We began with an antibody Fv modelled against an HNH endonuclease from Flavobacteriaceae. Nothing was measured in a laboratory: the structures and all effects on binding were computed.

Target sequence: MDFEGTPYLYPVAANQKNIVKIKMTGSRKNDNKLAYELSGIKKDGMYTWHHLDDYNPLINTCTMQLVIKKVHRAAVPHYGSVELFKKILKVEKY

Starting design: VH: EVQLVESGGGLVKPGGSLKLSCAASGFDVDDFGLSWVRQTPEKRLEWVAMIRAFTGSTYYPDSVKGRFTISRDNAKNTLYLQMSSLRSEDTAMYYCARYSGNRPFPYWGQGTLVTVSA VL: DIQMTQSPASQSASLGESVTITCLASQTIDIALAWYQQKPGKSPQLLIYAANRLNDGVPSRFSGSGSGTKFSFKISSLQAEDFVSYYCQQTFSFPLTFGGGTKLEIK

Folding the sequences together gives this model.
């Protein structure tokens, strides 16, 4: 699910980004940490980073969006990029 | 200082083609969703194309699907709208517009006029 | 597709009065609604997003409300520069759609 342009993304200031491209790290914790570093956003407990289904195995990248936790939980069955990463790299847990 | 400047509008006959450009400055065109929105002579606003941040996924309403193509050139930092099989109802002022996170269109260009008539 | 029905199409008012413009969505759009102002000869300008949030630099006399299918936009204490056109837009699903617009005219 892509939330760009919807009210469910973190309301950014002028020098912040709520949509970033990361090199995937093999863990959600480290992916989230990297996304915060690229975003310029201070962690907010009401929001969580959502992996889009655009994993690129040639350059190991995925787009992430900082979305309201409540909305992200409703979208959880759509983990395309994480599942593709696990299949290609034969990782059992992410 | 985000800026968007459209160009390439003009007069074209029905069935013709035209390519619009939107030169962007103050941001990279890959990093944000970008849309073309047109305003008809009757002042109706119509969304006509979008390209998503990073993924580059494209979306169109049925009224232009198959006739219009949105694209971007990251090296030139420019958004395009390739229009073909133009009809009189495509006559409008064409704006490019940029998303800003959860704000749909806080940034618009000045527009470029496309007139389709015999 | 989600149809946005905006009313009224035109409205007359005097300086200092308040006006309310309504948008109805043909199906729920939750809070995914924006309001734009357009001055003659200019591109639209975002005023309100997420139904009730003011964009940066927008005066507090502008406000928005609603959720689901019915949305309202209010201008309190009308100023001379407010007598222009206004549009709503849903951002819930593609195709993105706009209301038909409201032209606000001075009495």
């Amino acid at each position: 699910m892509d939330f760009e342009g919807t009210p469910y993304l973190y309301p950014v200031a002028a020098n912040q980004k709520n949509i970033v491209k990361i090199k995937m790290t093999g863990s959600r914790k480290n992916d989230n940490k990297l996304a915060y570093e690229l975003s310029g956003i201070k962690k907010d407990g009401m929001y969580t980073w959502h992996h889009l289904d655009d994993y690129n195995p040639l350059i190991n990248t995925c787009t992430m969006q900082l979305v309201i936790k409540k909305v992200h939980r409703a979208a959880v069955p759509h983990y395309g990029s994480v599942e593709l990463f696990k299949k290609i790299l034969k990782v059992e847990k992410y | 200082e985000v800026q968007l400047v459209e160009s390439g509008g003009g007069l074209v006959k029905p069935g013709g083609s035209l390519k619009l450009s939107c030169a962007a400055s103050g941001f990279d065109v890959d990093d944000f969703g970008l849309s073309w929105v047109r305003q008809t002579p009757e002042k109706r606003l119509e969304w006509v194309a979008m390209i998503r941040a990073f993924t580059g996924s494209t979306y169109y309403p049925d009224s232009v699907k198959g006739r219009f193509t949105i694209s971007r050139d990251n090296a030139k930092n420019t958004l395009y709208l390739q229009m073909s099989s133009l009809r009189s109802e495509d006559t409008a002022m064409y704006y490019c517009a940029r998303y800003s996170g959860n704000r749909p269109f806080p940034y618009w260009g000045q527009g470029t006029l496309v007139t389709v008539s015999a | 597709d989600i149809q946005m029905t905006q009313s009224p199409a035109s409205q007359s008012a005097s300086l200092g009065e308040s006006v309310t413009i309504t948008c109805l969505a043909s199906q729920t759009i939750d809070i995914a609604l924006a309001w734009y102002q357009q001055k003659p000869g200019k591109s639209p300008q975002l005023l309100i997003y997420a139904a009730n949030r003011l964009n940066d630099g927008v005066p507090s006399r502008f406000s928005g409300s609603g959720s689901g299918t019915k949305f309202s936009f209010k201008i309190s204490s009308l100023q001379a520069e407010d007598f222009v056109s206004y549009y709503c837009q849903q951002t819930f699903s593609f195709p993105l759609t706009f209301g038909g617009g409201t032209k606000l005219e001075i009495k």

Numbering ran sequentially along each chain, with no antibody scheme applied. The heavy-chain loops surrounded target Glu4 and Gly5, while heavy-chain Phe54 lay against neighbouring strands. The light chain met target Pro7 and Tyr8. This design was our first reference, the running best on which each mutant was built and against which it was judged.

## Heavy-chain Gly101→Leu / light-chain Thr91→Leu

Heavy-chain Gly101, in CDR-H3, made a backbone-to-backbone hydrogen bond with target Gly5. Light-chain Thr91, in CDR-L3, grazed target Gly5, Thr6 and Pro7. With leucine at both positions, predicted binding was far weaker, and no reliable pose emerged. Crowding near the target backbone was a plausible cause, though neither edit could be singled out.

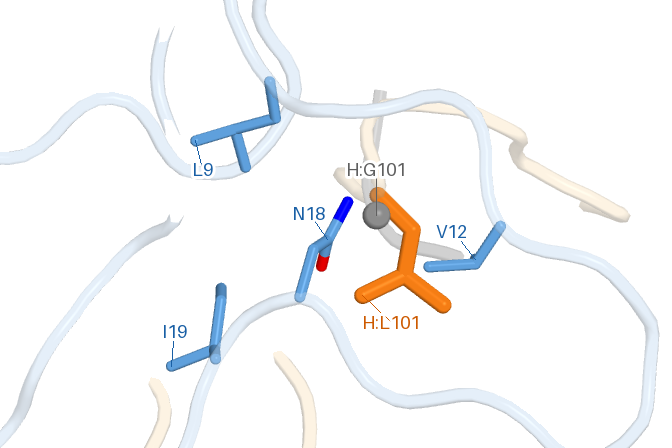
Heavy-chain Gly101→Leu overlaid on the earlier pose, with the old residue gray, the new orange, and target Leu9, Val12, Asn18 and Ile19 blue. The close-ups each come from a single predicted structure, whose polar contacts are dashed; the discussion ignores those that don't recur across predictions.

## Heavy-chain Tyr99→Ile

Also in CDR-H3, this tyrosine rested against target Glu4 and Gly5. Isoleucine was predicted to be tolerated, and the reference stayed as it was. The smaller side chain still met target Glu4, suggesting that the ring and its contact with target Gly5 were dispensable.

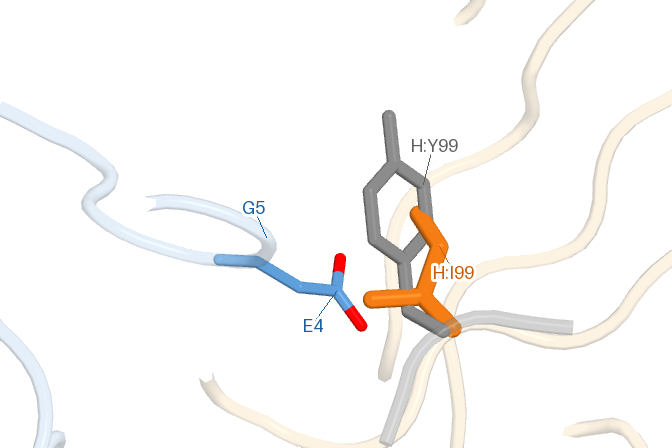
Heavy-chain Tyr99→Ile beside target Glu4 and Gly5.

## Heavy-chain Tyr99→Ile / Asn102→His

The same isoleucine now came with an edit to heavy-chain Asn102, which lay against target Pro7 and Pro11. Predicted affinity was higher, and this mutant became the reference.

The histidine contacted target Leu9, Pro11 and Val12 and hydrogen-bonded to target Asn18, although heavy-chain Asp31 lost its salt bridge to target Lys17. Since isoleucine alone had changed little, the gain probably came from the histidine, whose ring offered both a packing surface and hydrogen-bonding nitrogens.

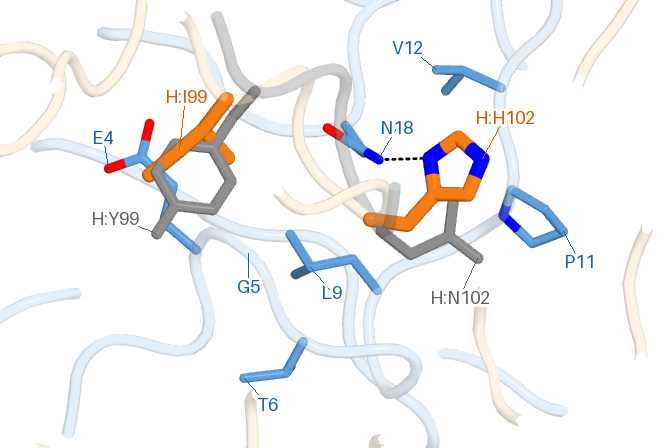
Heavy-chain Tyr99→Ile / Asn102→His with target Glu4, Gly5, Leu9, Pro11, Val12 and Asn18.

## Light-chain Phe92→Tyr

Over in CDR-L3, this edit added a hydroxyl to a ring that only brushed target Tyr8. Predicted binding was essentially unchanged, so the reference stood. The tyrosine found no lasting partner, consistent with a peripheral position.

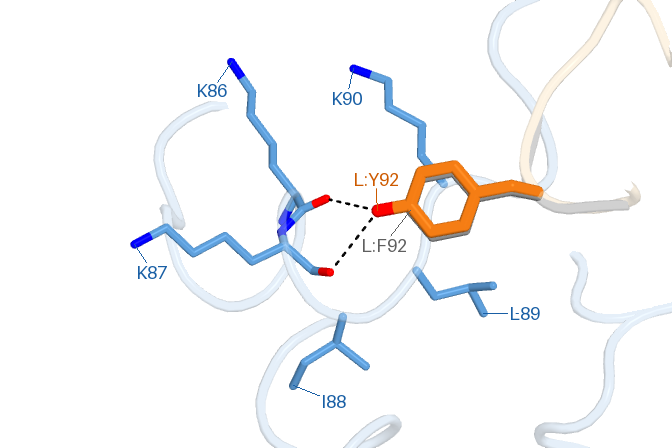
Light-chain Phe92→Tyr, with the old binder overlaid on the new pose and target Lys86 through Lys90 drawn.

## Heavy-chain Arg52→Tyr / His102→Tyr

In the reference, heavy-chain Arg52 of CDR-H2 formed a salt bridge with target Asp2, while heavy-chain His102 engaged target Leu9, Pro11, Val12 and Asn18. Two tyrosines were predicted to be severely damaging. The antibody could no longer be placed with confidence. Losing the charge pair may have mattered, as may the larger ring in CDR-H3, but their effects could not be separated.

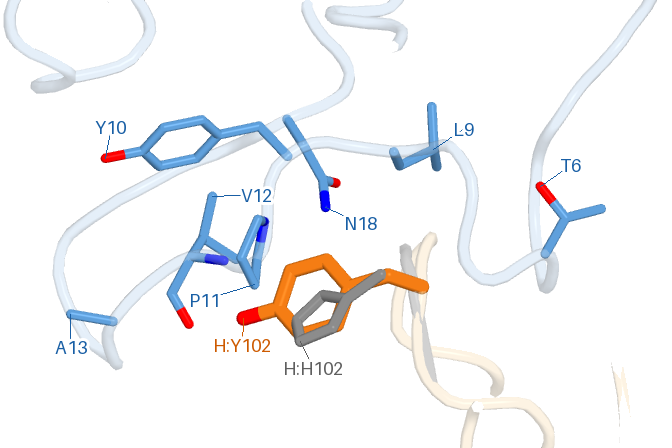
Heavy-chain His102→Tyr overlaid on the earlier pose, near target Leu9, Pro11, Val12 and Asn18.

## Light-chain Asp30→Met

This CDR-L1 aspartate both touched target Tyr8 and hydrogen-bonded to it. Methionine lowered predicted affinity and was not kept. It still lay against the tyrosine but lacked the hydrogen bond, so nonpolar contact appeared to be a poor substitute.

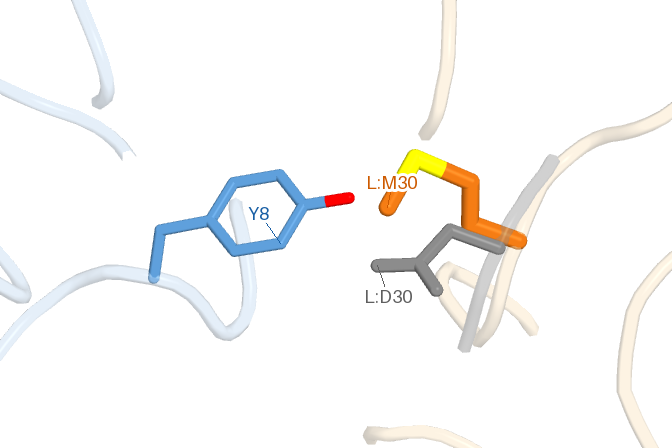
Light-chain Asp30→Met beside target Tyr8.

## Heavy-chain Gly101→Arg

Here the glycine bonded to the backbone of target Gly5 was changed by itself. Arginine was predicted to destabilize the complex greatly, leaving no dependable pose to inspect. Together with the earlier leucine mutant, this suggested that the loop needed either glycine's small size or its unusual backbone freedom.

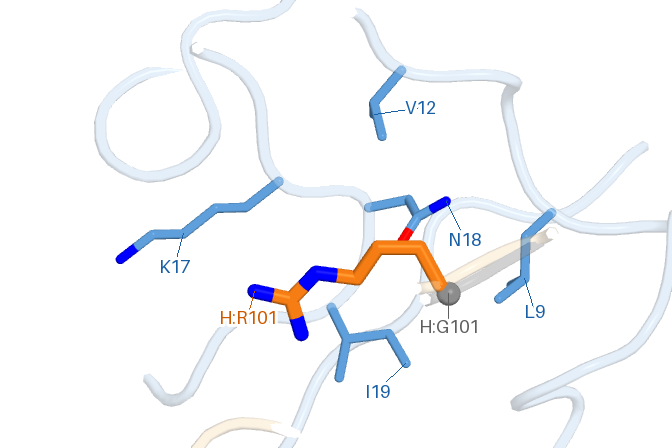
Heavy-chain Gly101→Arg overlaid on the earlier pose, with target Leu9, Val12, Lys17, Asn18 and Ile19.

## Light-chain Asp30→Leu

The hydrogen-bonding partner of target Tyr8 was next exchanged for a branched hydrocarbon side chain. Predicted binding was weaker, and the aspartate stayed. Leucine made only glancing contact with the tyrosine. Both nonpolar replacements thus pointed to the hydrogen bond as the likely contribution of this position.

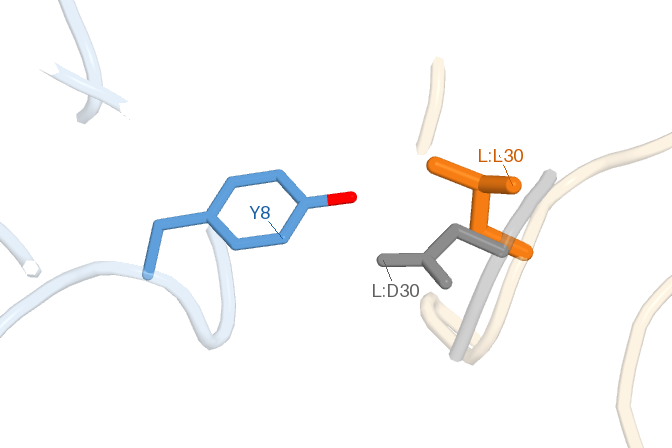
Light-chain Asp30→Leu beside target Tyr8.

## Heavy-chain Phe54→Trp

This CDR-H2 phenylalanine covered a strand surface made of target Ile19, Val20, Lys21 and Thr63. Enlarging the ring was predicted to be damaging. Of those four partners, tryptophan kept only Lys21; the pose shifted, and heavy-chain Asp30 lost a salt bridge to that same lysine. The double ring was probably too bulky to settle on the patch.

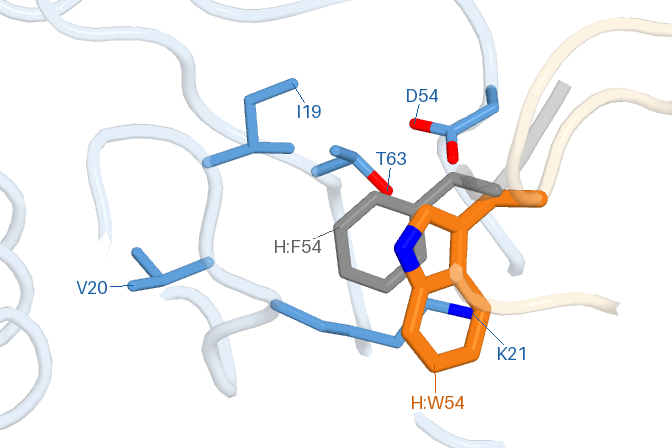
Heavy-chain Phe54→Trp with target Ile19, Val20, Lys21, Asp54 and Thr63.

## Light-chain Thr91→Asn

The threonine that skimmed target Gly5, Thr6 and Pro7 was replaced by an amide-bearing residue. Predicted affinity stayed about level, and the edit was not carried forward. Asparagine did hydrogen-bond to the backbone of target Gly5, but perhaps that only repaid the cost of taking polar groups out of water.

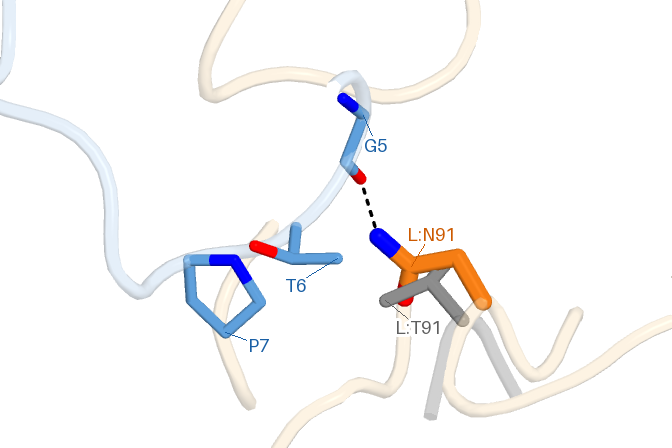
Light-chain Thr91→Asn beside target Gly5, Thr6 and Pro7.

## Heavy-chain Pro104→Thr

Back in CDR-H3, this proline scarcely reached target Gly5. With threonine, predicted affinity was far lower, and no convincing pose was found. So slight a contact could not explain the loss. More likely, proline's constrained backbone had helped hold the loop in shape.

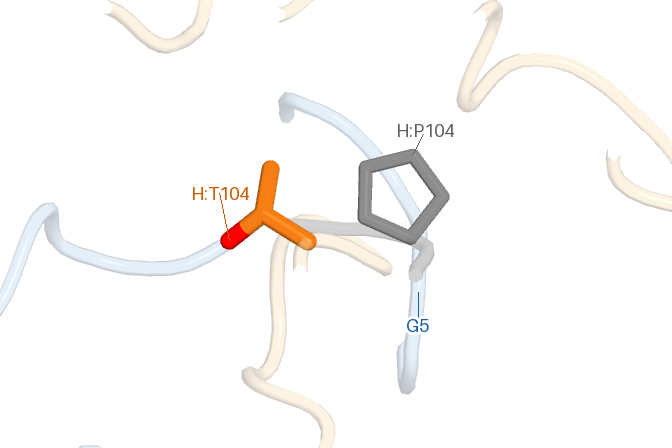
Heavy-chain Pro104→Thr near target Gly5.

## Heavy-chain Ser57→Arg

This CDR-H2 serine had no consistent contact with the target. Arginine was predicted to be advantageous, and the mutant became the new reference. It formed a salt bridge with target Asp53 and a hydrogen bond to that residue's backbone. The long, positive side chain apparently reached an acidic loop that serine could not.

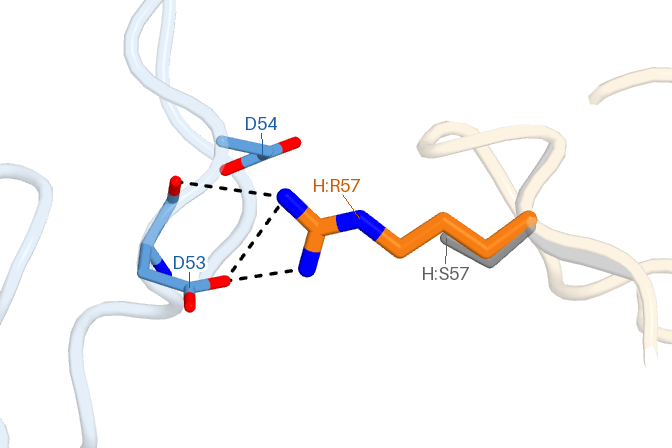
Heavy-chain Ser57→Arg with target Asp53 and Asp54.

## Heavy-chain Ala53→His / Phe54→Leu

Heavy-chain Ala53 hydrogen-bonded through its backbone to target Glu4, while the adjacent phenylalanine covered target Ile19, Val20, Lys21 and Thr63. The pair of edits was predicted to destabilize the complex severely.

Histidine preserved the backbone bond and leaned on target Glu4 and Ile19, but leucine reached only target Lys21 and Thr63. The salt bridge from heavy-chain Asp30 to target Lys21 also disappeared. Either the added bulk or the missing phenyl ring could have been responsible.

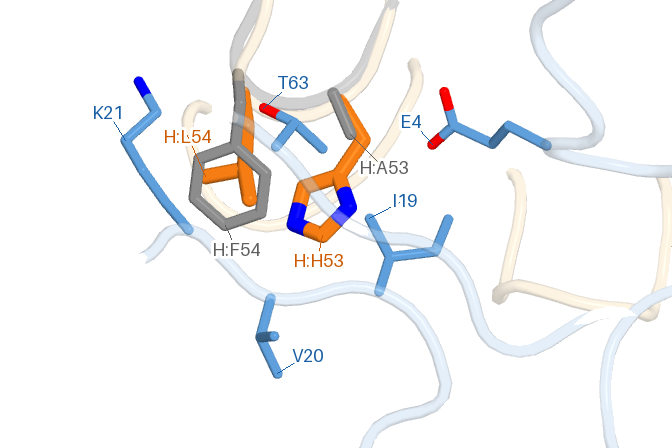
Heavy-chain Ala53→His / Phe54→Leu with target Glu4, Ile19, Val20, Lys21 and Thr63.

## Heavy-chain Phe54→Tyr

On that same strand patch, the phenylalanine now gained a hydroxyl. The edit was predicted to be tolerated, without displacing the reference. Tyrosine retained all four target partners, as tryptophan and leucine had not, suggesting that a single six-membered ring matched this surface.

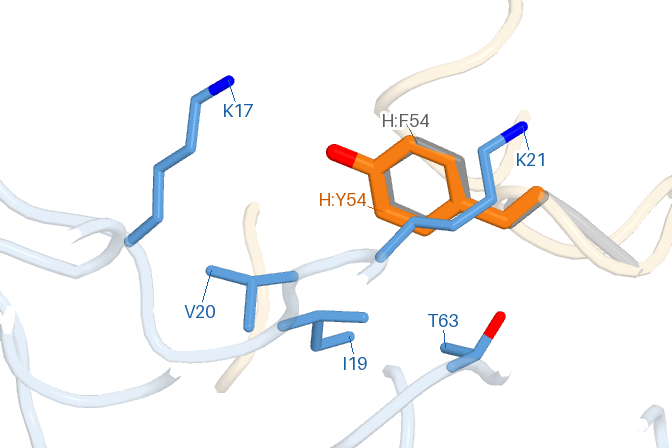
Heavy-chain Phe54→Tyr with target Lys17, Ile19, Val20, Lys21 and Thr63.

## Heavy-chain His102→Asp

The histidine touching target Leu9, Pro11 and Val12 and bonded to target Asn18 gave way to a short acid. Predicted binding was stronger, and this mutant took over as the reference.

Aspartate kept only the contact with target Pro11 and the hydrogen bond to target Asn18. Around it, however, heavy-chain Arg103 bonded to the backbone of target Val12, light-chain Arg53 met target Pro11, and light-chain Thr91 bonded to the backbone of target Gly5. The smaller residue may have let its neighbours settle closer.

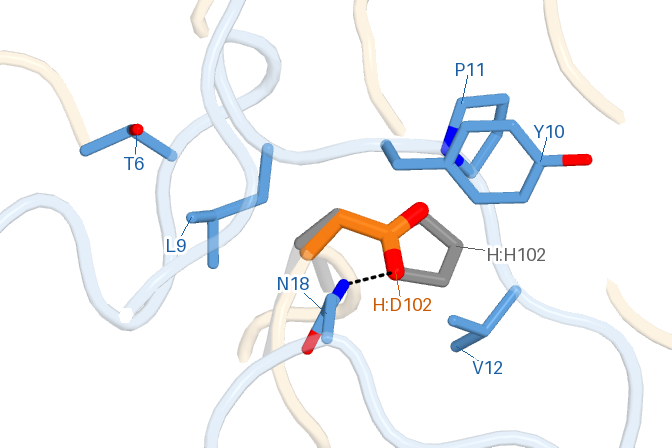
Heavy-chain His102→Asp with target Thr6, Leu9, Tyr10, Pro11, Val12 and Asn18.

## What the predictions favored

The best design overall was: VH: EVQLVESGGGLVKPGGSLKLSCAASGFDVDDFGLSWVRQTPEKRLEWVAMIRAFTGRTYYPDSVKGRFTISRDNAKNTLYLQMSSLRSEDTAMYYCARISGDRPFPYWGQGTLVTVSA VL: DIQMTQSPASQSASLGESVTITCLASQTIDIALAWYQQKPGKSPQLLIYAANRLNDGVPSRFSGSGSGTKFSFKISSLQAEDFVSYYCQQTFSFPLTFGGGTKLEIK

It carried heavy-chain Ser57→Arg / Tyr99→Ile / Asn102→Asp and an unchanged light chain. Its predicted binding was far stronger than that of the starting design, with moderate confidence in the modelled interface.

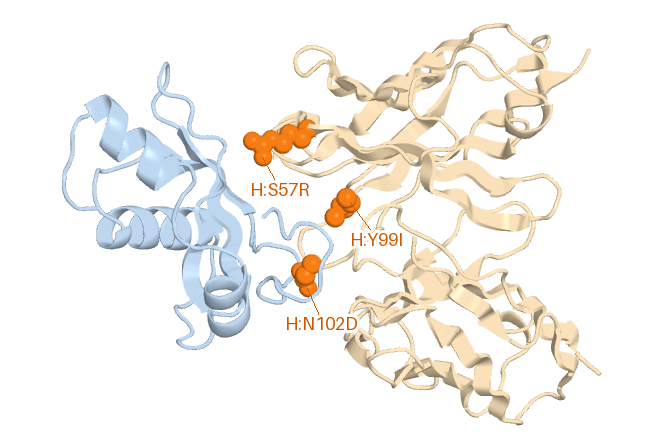
The whole final complex, with the target pale blue, the binder pale orange, and side chains differing from the start as orange spheres.

So what did this target want? The predictions favored complementary charges: heavy-chain Arg52 facing target Asp2 and Glu4, heavy-chain Arg57 facing target Asp53, and heavy-chain Asp30 and Asp31 facing target Lys21 and Lys17. Of these, only heavy-chain position 57 was tested alone. They also favored phenylalanine or tyrosine at heavy-chain position 54 on the strands, a compact hydrogen-bonding partner for target Asn18 at heavy-chain position 102, preferably aspartate, and light-chain Asp30 bonded to target Tyr8. Heavy-chain position 99 accepted either tyrosine or isoleucine against target Glu4.

The predictions argued against tryptophan on the strand patch, nonpolar replacements for light-chain Asp30, and disturbing heavy-chain Gly101 or Pro104, which probably gave CDR-H3 the shape it needed to meet the target backbone.